Scientist: What surface does the binder cover on this STAS domain-containing protein from Micromonosporaceae?

Target: MVPENSKCVVTIVARDDRTVWMRLLGALDIDADPVLAAAVTRLSELAPRAVVLDLAGVTFAGATLCHFLVRTRTTVPGASILIRNASPQVQFVMTATGIDGLVVDGVERLPRSAG

Starting minibinder: SFKTPEEVVRELRRRFKEGKITYREAARIVLRFLRERRGVSEEELRELEKRMRVIEKYSKNMFEKGDNLIALFEVYVELN

In silico complex, binder last:
């Protein structure tokens, strides 16, 4: 089976004077690093008080996601970082690394689907 | 022999990609670097070792094990 090539896409889906709502899609692997670095730069230019990251469309997360979160914390001063729709795989990475208690200000799980 | 965290990450990524390092060998390199170059306390090292065991046990494959180890290292270094 050939792995699906899920190119990482980052979209600002909404914003106001305090908050940026950003959606991440695809695989957050090493190939996504340039796209995520550009997203950090964009966030620093907007200088929000909160960044809400929607991860419902993320198919893989690991060191690249953690790198993005740390860079956002350090580069965008004063911004709260909130995660929505964290899959079990994303939750594991954040818990195992400790990033959910050190960098991220809130995590909401993907809603449990009806049985 | 590593002077910076960036050198550690670069070399570990290379060795994992080439299949020339096991998870446990990589974990020992990370712990040695932190102890020798960063002066990390024994209490902090024990916590990191615990997390390394969780990563080894629950990651799906060698790629994810290596990637999660690097993530743990980078999170620790950037925030301490």
């Amino acid at each position: 089976m050939v792995p699906e090539n899920s190119k990482c896409v980052v979209t600002i889906v909404a914003r106001d004077d305090r908050t940026v709502w950003m959606r991440l899609l695809g695989a957050l692997d090493i190939d996504a690093d340039p796209v995520l670095a550009a997203a950090v730069t964009r966030l620093s230019e907007l200088a929000p008080r909160a960044v809400v990251l929607d991860l419902a469309g993320v198919t893989f997360a690991g060191a690249t996601l953690c790198h993005f979160l740390v860079r956002t914390r350090t580069t965008v001063p004063g911004a709260s970082i909130l995660i929505r729709n964290a899959s079990p795989q994303v939750q594991f990475v954040m818990t195992a690394t400790g990033i959910d208690g050190l960098v991220v200000d809130g995590v909401e799980r993907l809603p449990r689907s009806a049985g | 022999s590593f002077k910076t965290p960036e050198e550690v990450v670069r070399e570990l990524r290379r060795r994992f990609k080439e299949g020339k390092i096991t998870y446990r060998e990589a974990a020992r390199i990370v712990l040695r670097f932190l102890r020798e170059r960063r002066g990390v306390s024994e209490e902090e090292l024990r916590e990191l070792e615990k997390r390394m065991r969780v990563i080894e046990k629950y990651s799906k494959n060698m790629f994810e094990k290596g990637d999660n180890l690097i993530a743990l290292f980078e999170v620790y270094v950037e925030l301490n």

Colleague: A largely nonpolar one. The binder's third helix lies against target F92 and A96, and its fourth against target F60, A63, C66, T97 and I99. All structures and binding effects here are computed, not observed.

Scientist: The starting design is our template for the first round. Does V75->I outperform it?

Colleague: No, it is predicted to bind far worse. In the fourth helix, binder V75 rests against target C66 and I99. Isoleucine keeps both and adds target T97, but binder I55 loses target A96. The extra carbon may wedge the surfaces apart.

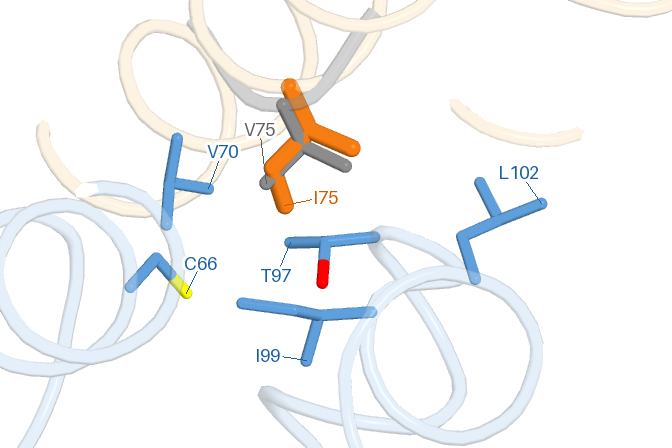
V75->I near target C66, T97 and I99, with the old side chain gray, the new one orange and target residues blue. Dashes in these pictures mark polar contacts in a single prediction; the text counts only contacts that most of the models share.

Scientist: Does K60->P bind less well than the template?

Colleague: No, it is predicted to bind better, and becomes the template. Neither residue at this loop position holds a steady target contact. Elsewhere, binder R13 gains target I30, binder D67 gains target F60, and binder E74 forms a hydrogen bond to target H67. Proline may stiffen the loop in a helpful shape.

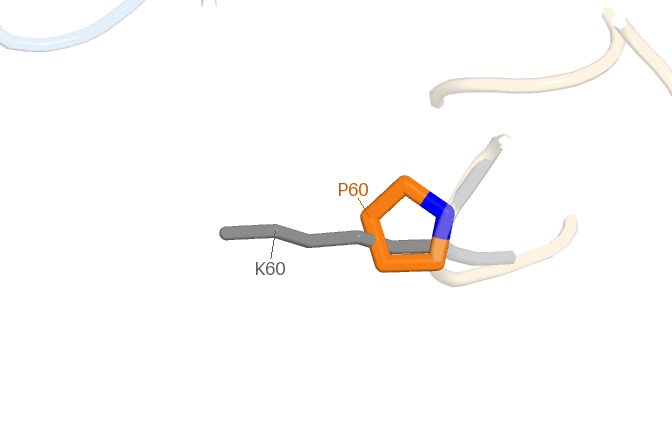
K60->P, with no target residue close enough to draw.

Scientist: Is R13->H an improvement?

Colleague: No, a large predicted step backward. Binder R13 reaches from the first helix to target I30, and the histidine variant has no reliably modelled placement. A short ring may lack the necessary reach.

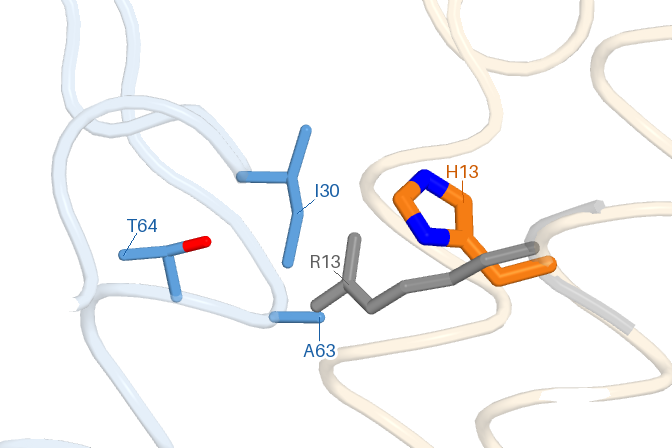
R13->H overlaid on the template's pose, near target I30, A63 and T64.

Scientist: What does R13->K do to binding?

Colleague: It sharply reduces predicted binding. Lysine keeps the charge but only grazes target I30, while binder D67 loses target F60 and binder I70 loses target A63. Positive charge alone seems insufficient.

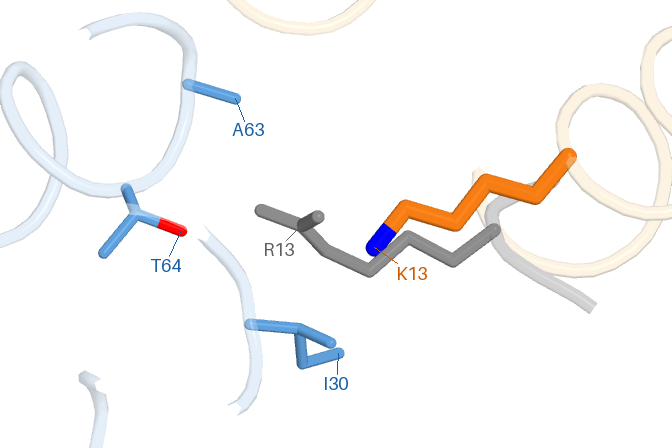
R13->K near target I30, A63 and T64.

Scientist: Is binding increased, decreased or unchanged with L72->F?

Colleague: Greatly decreased, the predictions say. Binder L72, in the fourth helix, sits against target T97. With phenylalanine the complex is uncertain, perhaps because the rigid ring needs more room.

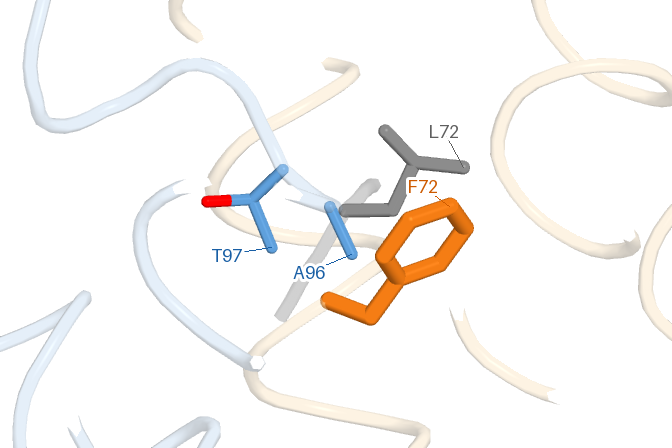
L72->F overlaid on the template's pose, near target A96 and T97.

Scientist: Will the target be bound less tightly after D67->Y?

Colleague: Yes, much less tightly in the model. Binder D67, also in the fourth helix, touches target F60 and hydrogen-bonds to the backbone of target A63. Tyrosine yields no dependable arrangement, and is probably a poor substitute for a small acceptor so near the backbone.

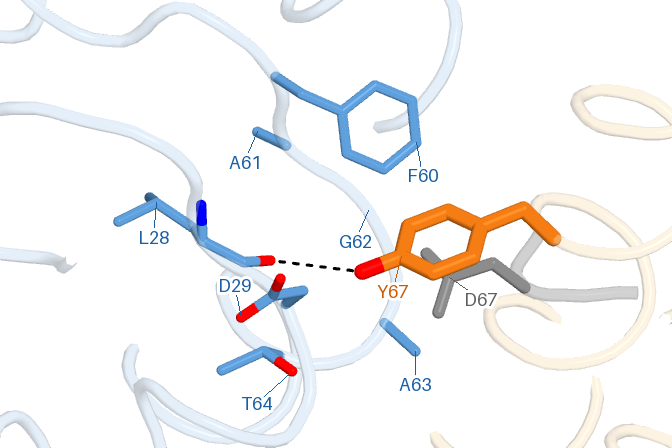
D67->Y near target F60, G62, A63 and T64.

Scientist: Does D67->E outperform the template?

Colleague: No, it is predicted to underperform. Glutamate still touches target F60, but the backbone hydrogen bond disappears, as does the bond from binder E74 to target H67. One more methylene probably misplaces the carboxylate.

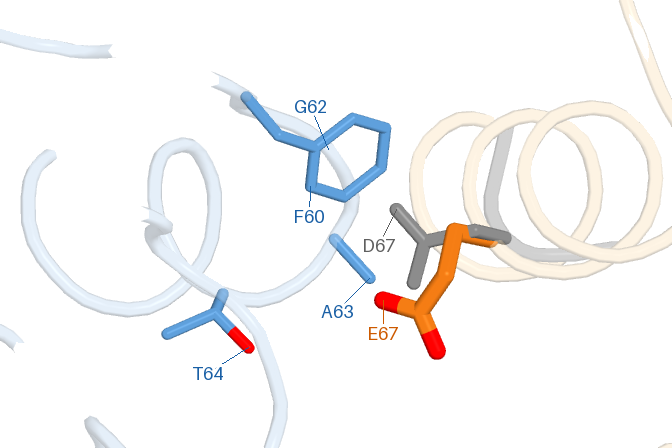
D67->E near target F60, G62 and A63.

Scientist: Does D67->H bind less well?

Colleague: Yes, far less well, as computed. It also keeps target F60 and loses the same two hydrogen bonds. Together, these substitutions suggest that both aspartate's length and its charge matter.

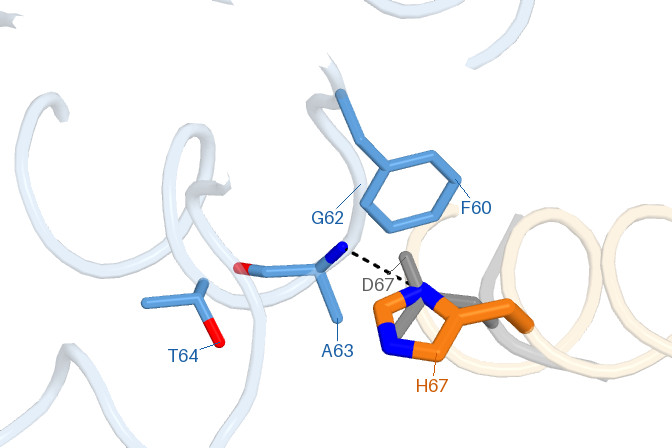
D67->H near target F60, G62 and A63.

Scientist: Would R13->M improve on the template?

Colleague: No, it is a major predicted setback. Methionine might seem suited to replace arginine against the nonpolar target I30, yet no trustworthy complex emerges. A flexible, greasy chain apparently isn't enough.

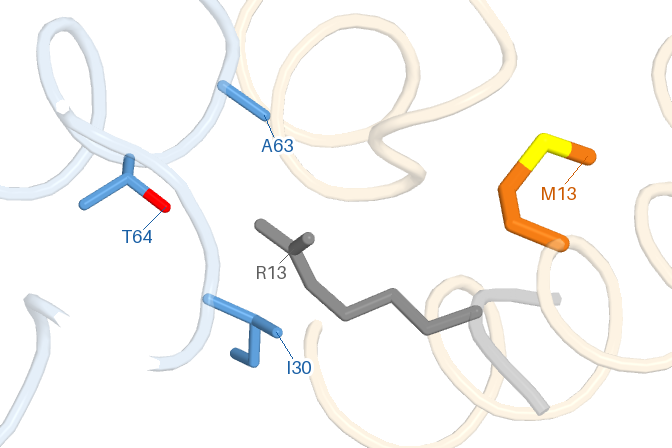
R13->M overlaid on the template's pose, near target I30, A63 and T64.

Scientist: How would you sum up E78->G?

Colleague: Enhanced predicted binding, so it joins K60->P in the template. Binder E78, just past the fourth helix, lies on target V70, whereas glycine merely brushes target V70 and T74. The contacts don't explain the gain, though removing a charge beside a nonpolar residue could help.

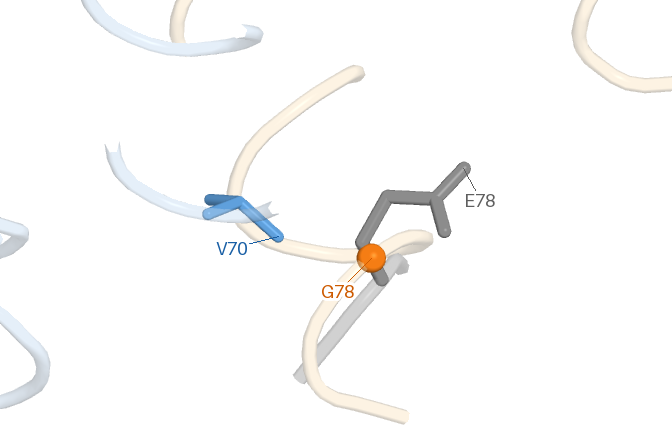
E78->G near target V70.

Scientist: How would you classify the effect of E74->I on binding?

Colleague: Increased in the prediction, and it is carried forward. This fourth-helix position gives up its hydrogen bond to target H67, but isoleucine lies against both that residue and target A63. Binder D67 also gains packing against target A63. In the tail, binder L79 moves from target L102 and V103 to target H67, and binder N80 meets target T74. Nonpolar packing seems worth more here than the hydrogen bond.

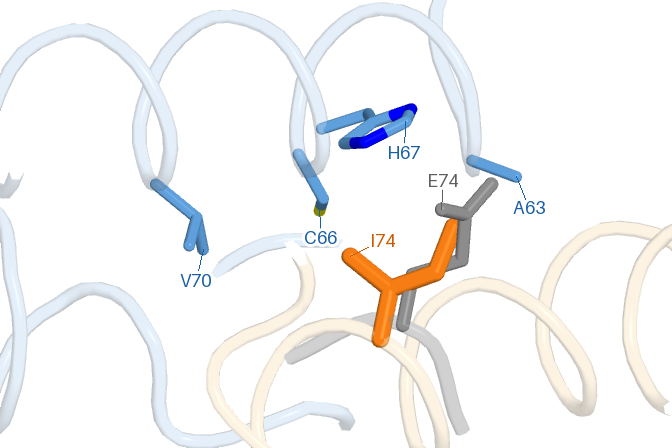
E74->I near target A63, C66, H67 and V70.

Scientist: Is the target held less tightly after R51->A?

Colleague: Yes, far less tightly, as modelled. From the third helix, binder R51 hydrogen-bonds to the backbone of target T95 and A96 and leans on target T97. Alanine cannot make those bonds, and the binder's placement becomes uncertain, suggesting a lost anchor.

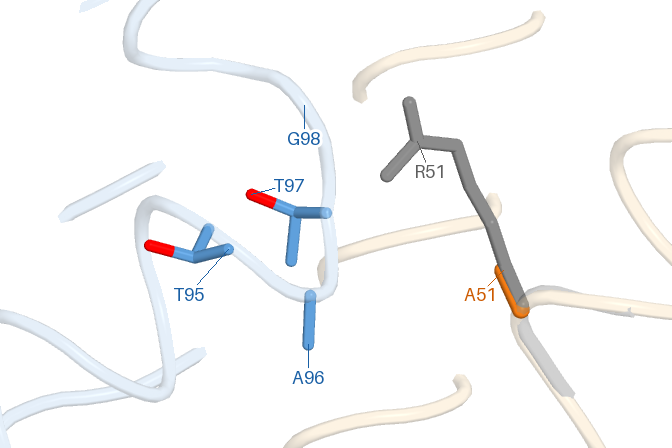
R51->A overlaid on the template's pose, near target T95, A96 and T97.

Scientist: Does R13->Y beat the template?

Colleague: No, its predicted binding falls far short. Tyrosine in place of the arginine on target I30 gives no convincing bound structure. With histidine, lysine and methionine also faring badly, arginine's combination of reach and a flat, charged tip may be what counts.

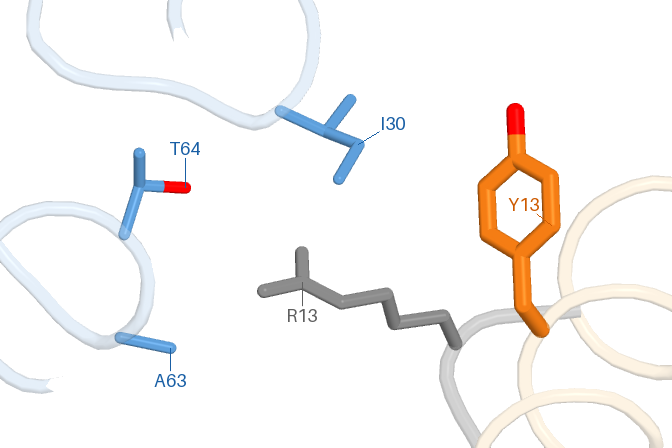
R13->Y overlaid on the template's pose, near target I30, A63 and T64.

Scientist: Does L72->V bind less well?

Colleague: No, about as well in the prediction, so the template keeps leucine. Valine still meets target T97, although binder V75 loses its contact with that residue. The position seems to tolerate a smaller aliphatic group much better than an aromatic ring.

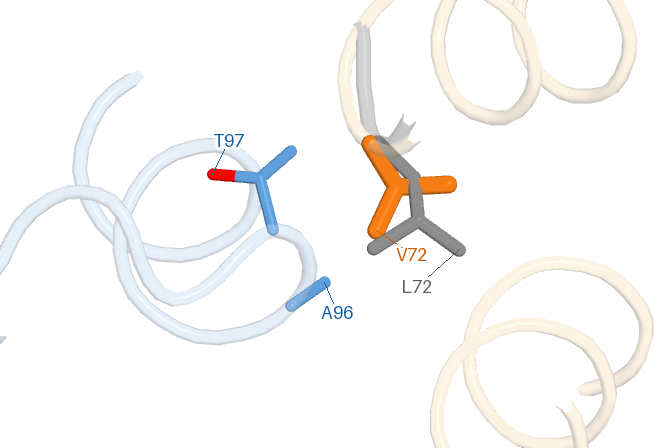
L72->V near target A96 and T97.

Scientist: Is F63->N an improvement?

Colleague: No, the predictions are roughly equal, and the template stays. Binder F63, early in the fourth helix, rests on target F60. Asparagine makes no lasting contact, while binder D67 picks up target G62. The aromatic pairing appears dispensable.

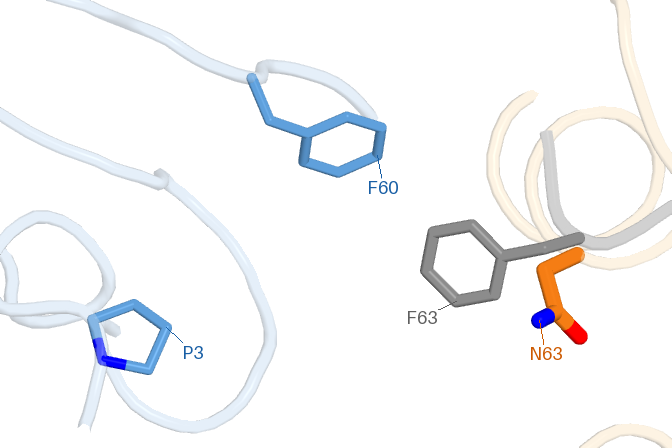
F63->N near target P3 and F60.

Scientist: What is the consequence of S59->L?

Colleague: Greatly reduced predicted binding. Binder S59, in the loop after the third helix, hardly reaches target F92. Leucine does settle against it, but binder E64 loses target F60. The added bulk may shift the loop and the next helix.

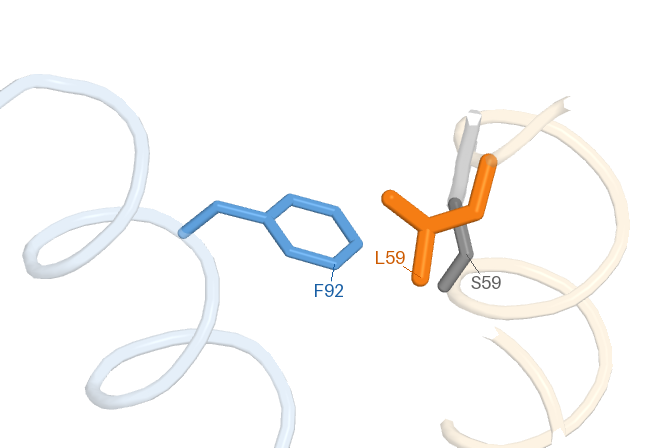
S59->L near target F92.

Scientist: Which design comes out best overall?

Colleague: K60->P/E74->I/E78->G, with a confidently modelled interface and far better predicted binding than the start.

Final design: SFKTPEEVVRELRRRFKEGKITYREAARIVLRFLRERRGVSEEELRELEKRMRVIEKYSPNMFEKGDNLIALFIVYVGLN

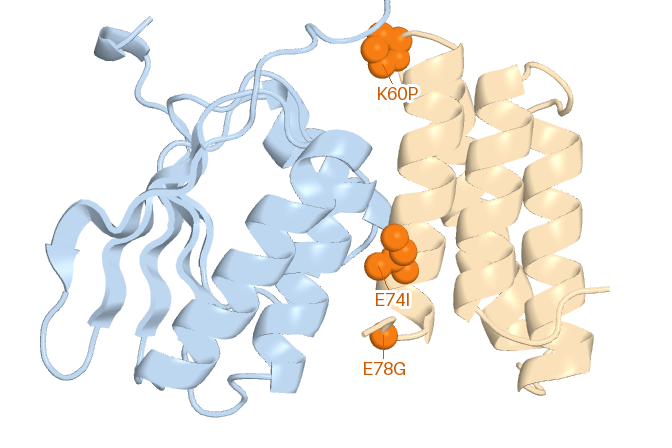
The final complex, with the target pale blue, the binder pale orange and side chains that differ from the start as orange spheres.

Scientist: What does this target want from a binder?

Colleague: The predictions favor three charged binder residues: R13 against target I30, R51 bonding to the backbone of target T95 and A96, and D67 bonding to the backbone of target A63. Every replacement tried for them scores worse, even the conservative ones.

They also favor compact nonpolar side chains along the binder's fourth helix: I74 on target A63 and H67, V75 on target C66, T97 and I99, and leucine or valine at 72 on target T97. Binder V54 and Y58 cover target F92, I55 covers target A96, and I70 and A71 cover target A63, though none of these is varied.

In the binder's loops, proline at 60 and glycine at 78 are favored despite little direct contact. Avoid extra bulk at binder positions 59, 67, 72 and 75, even where it adds a contact.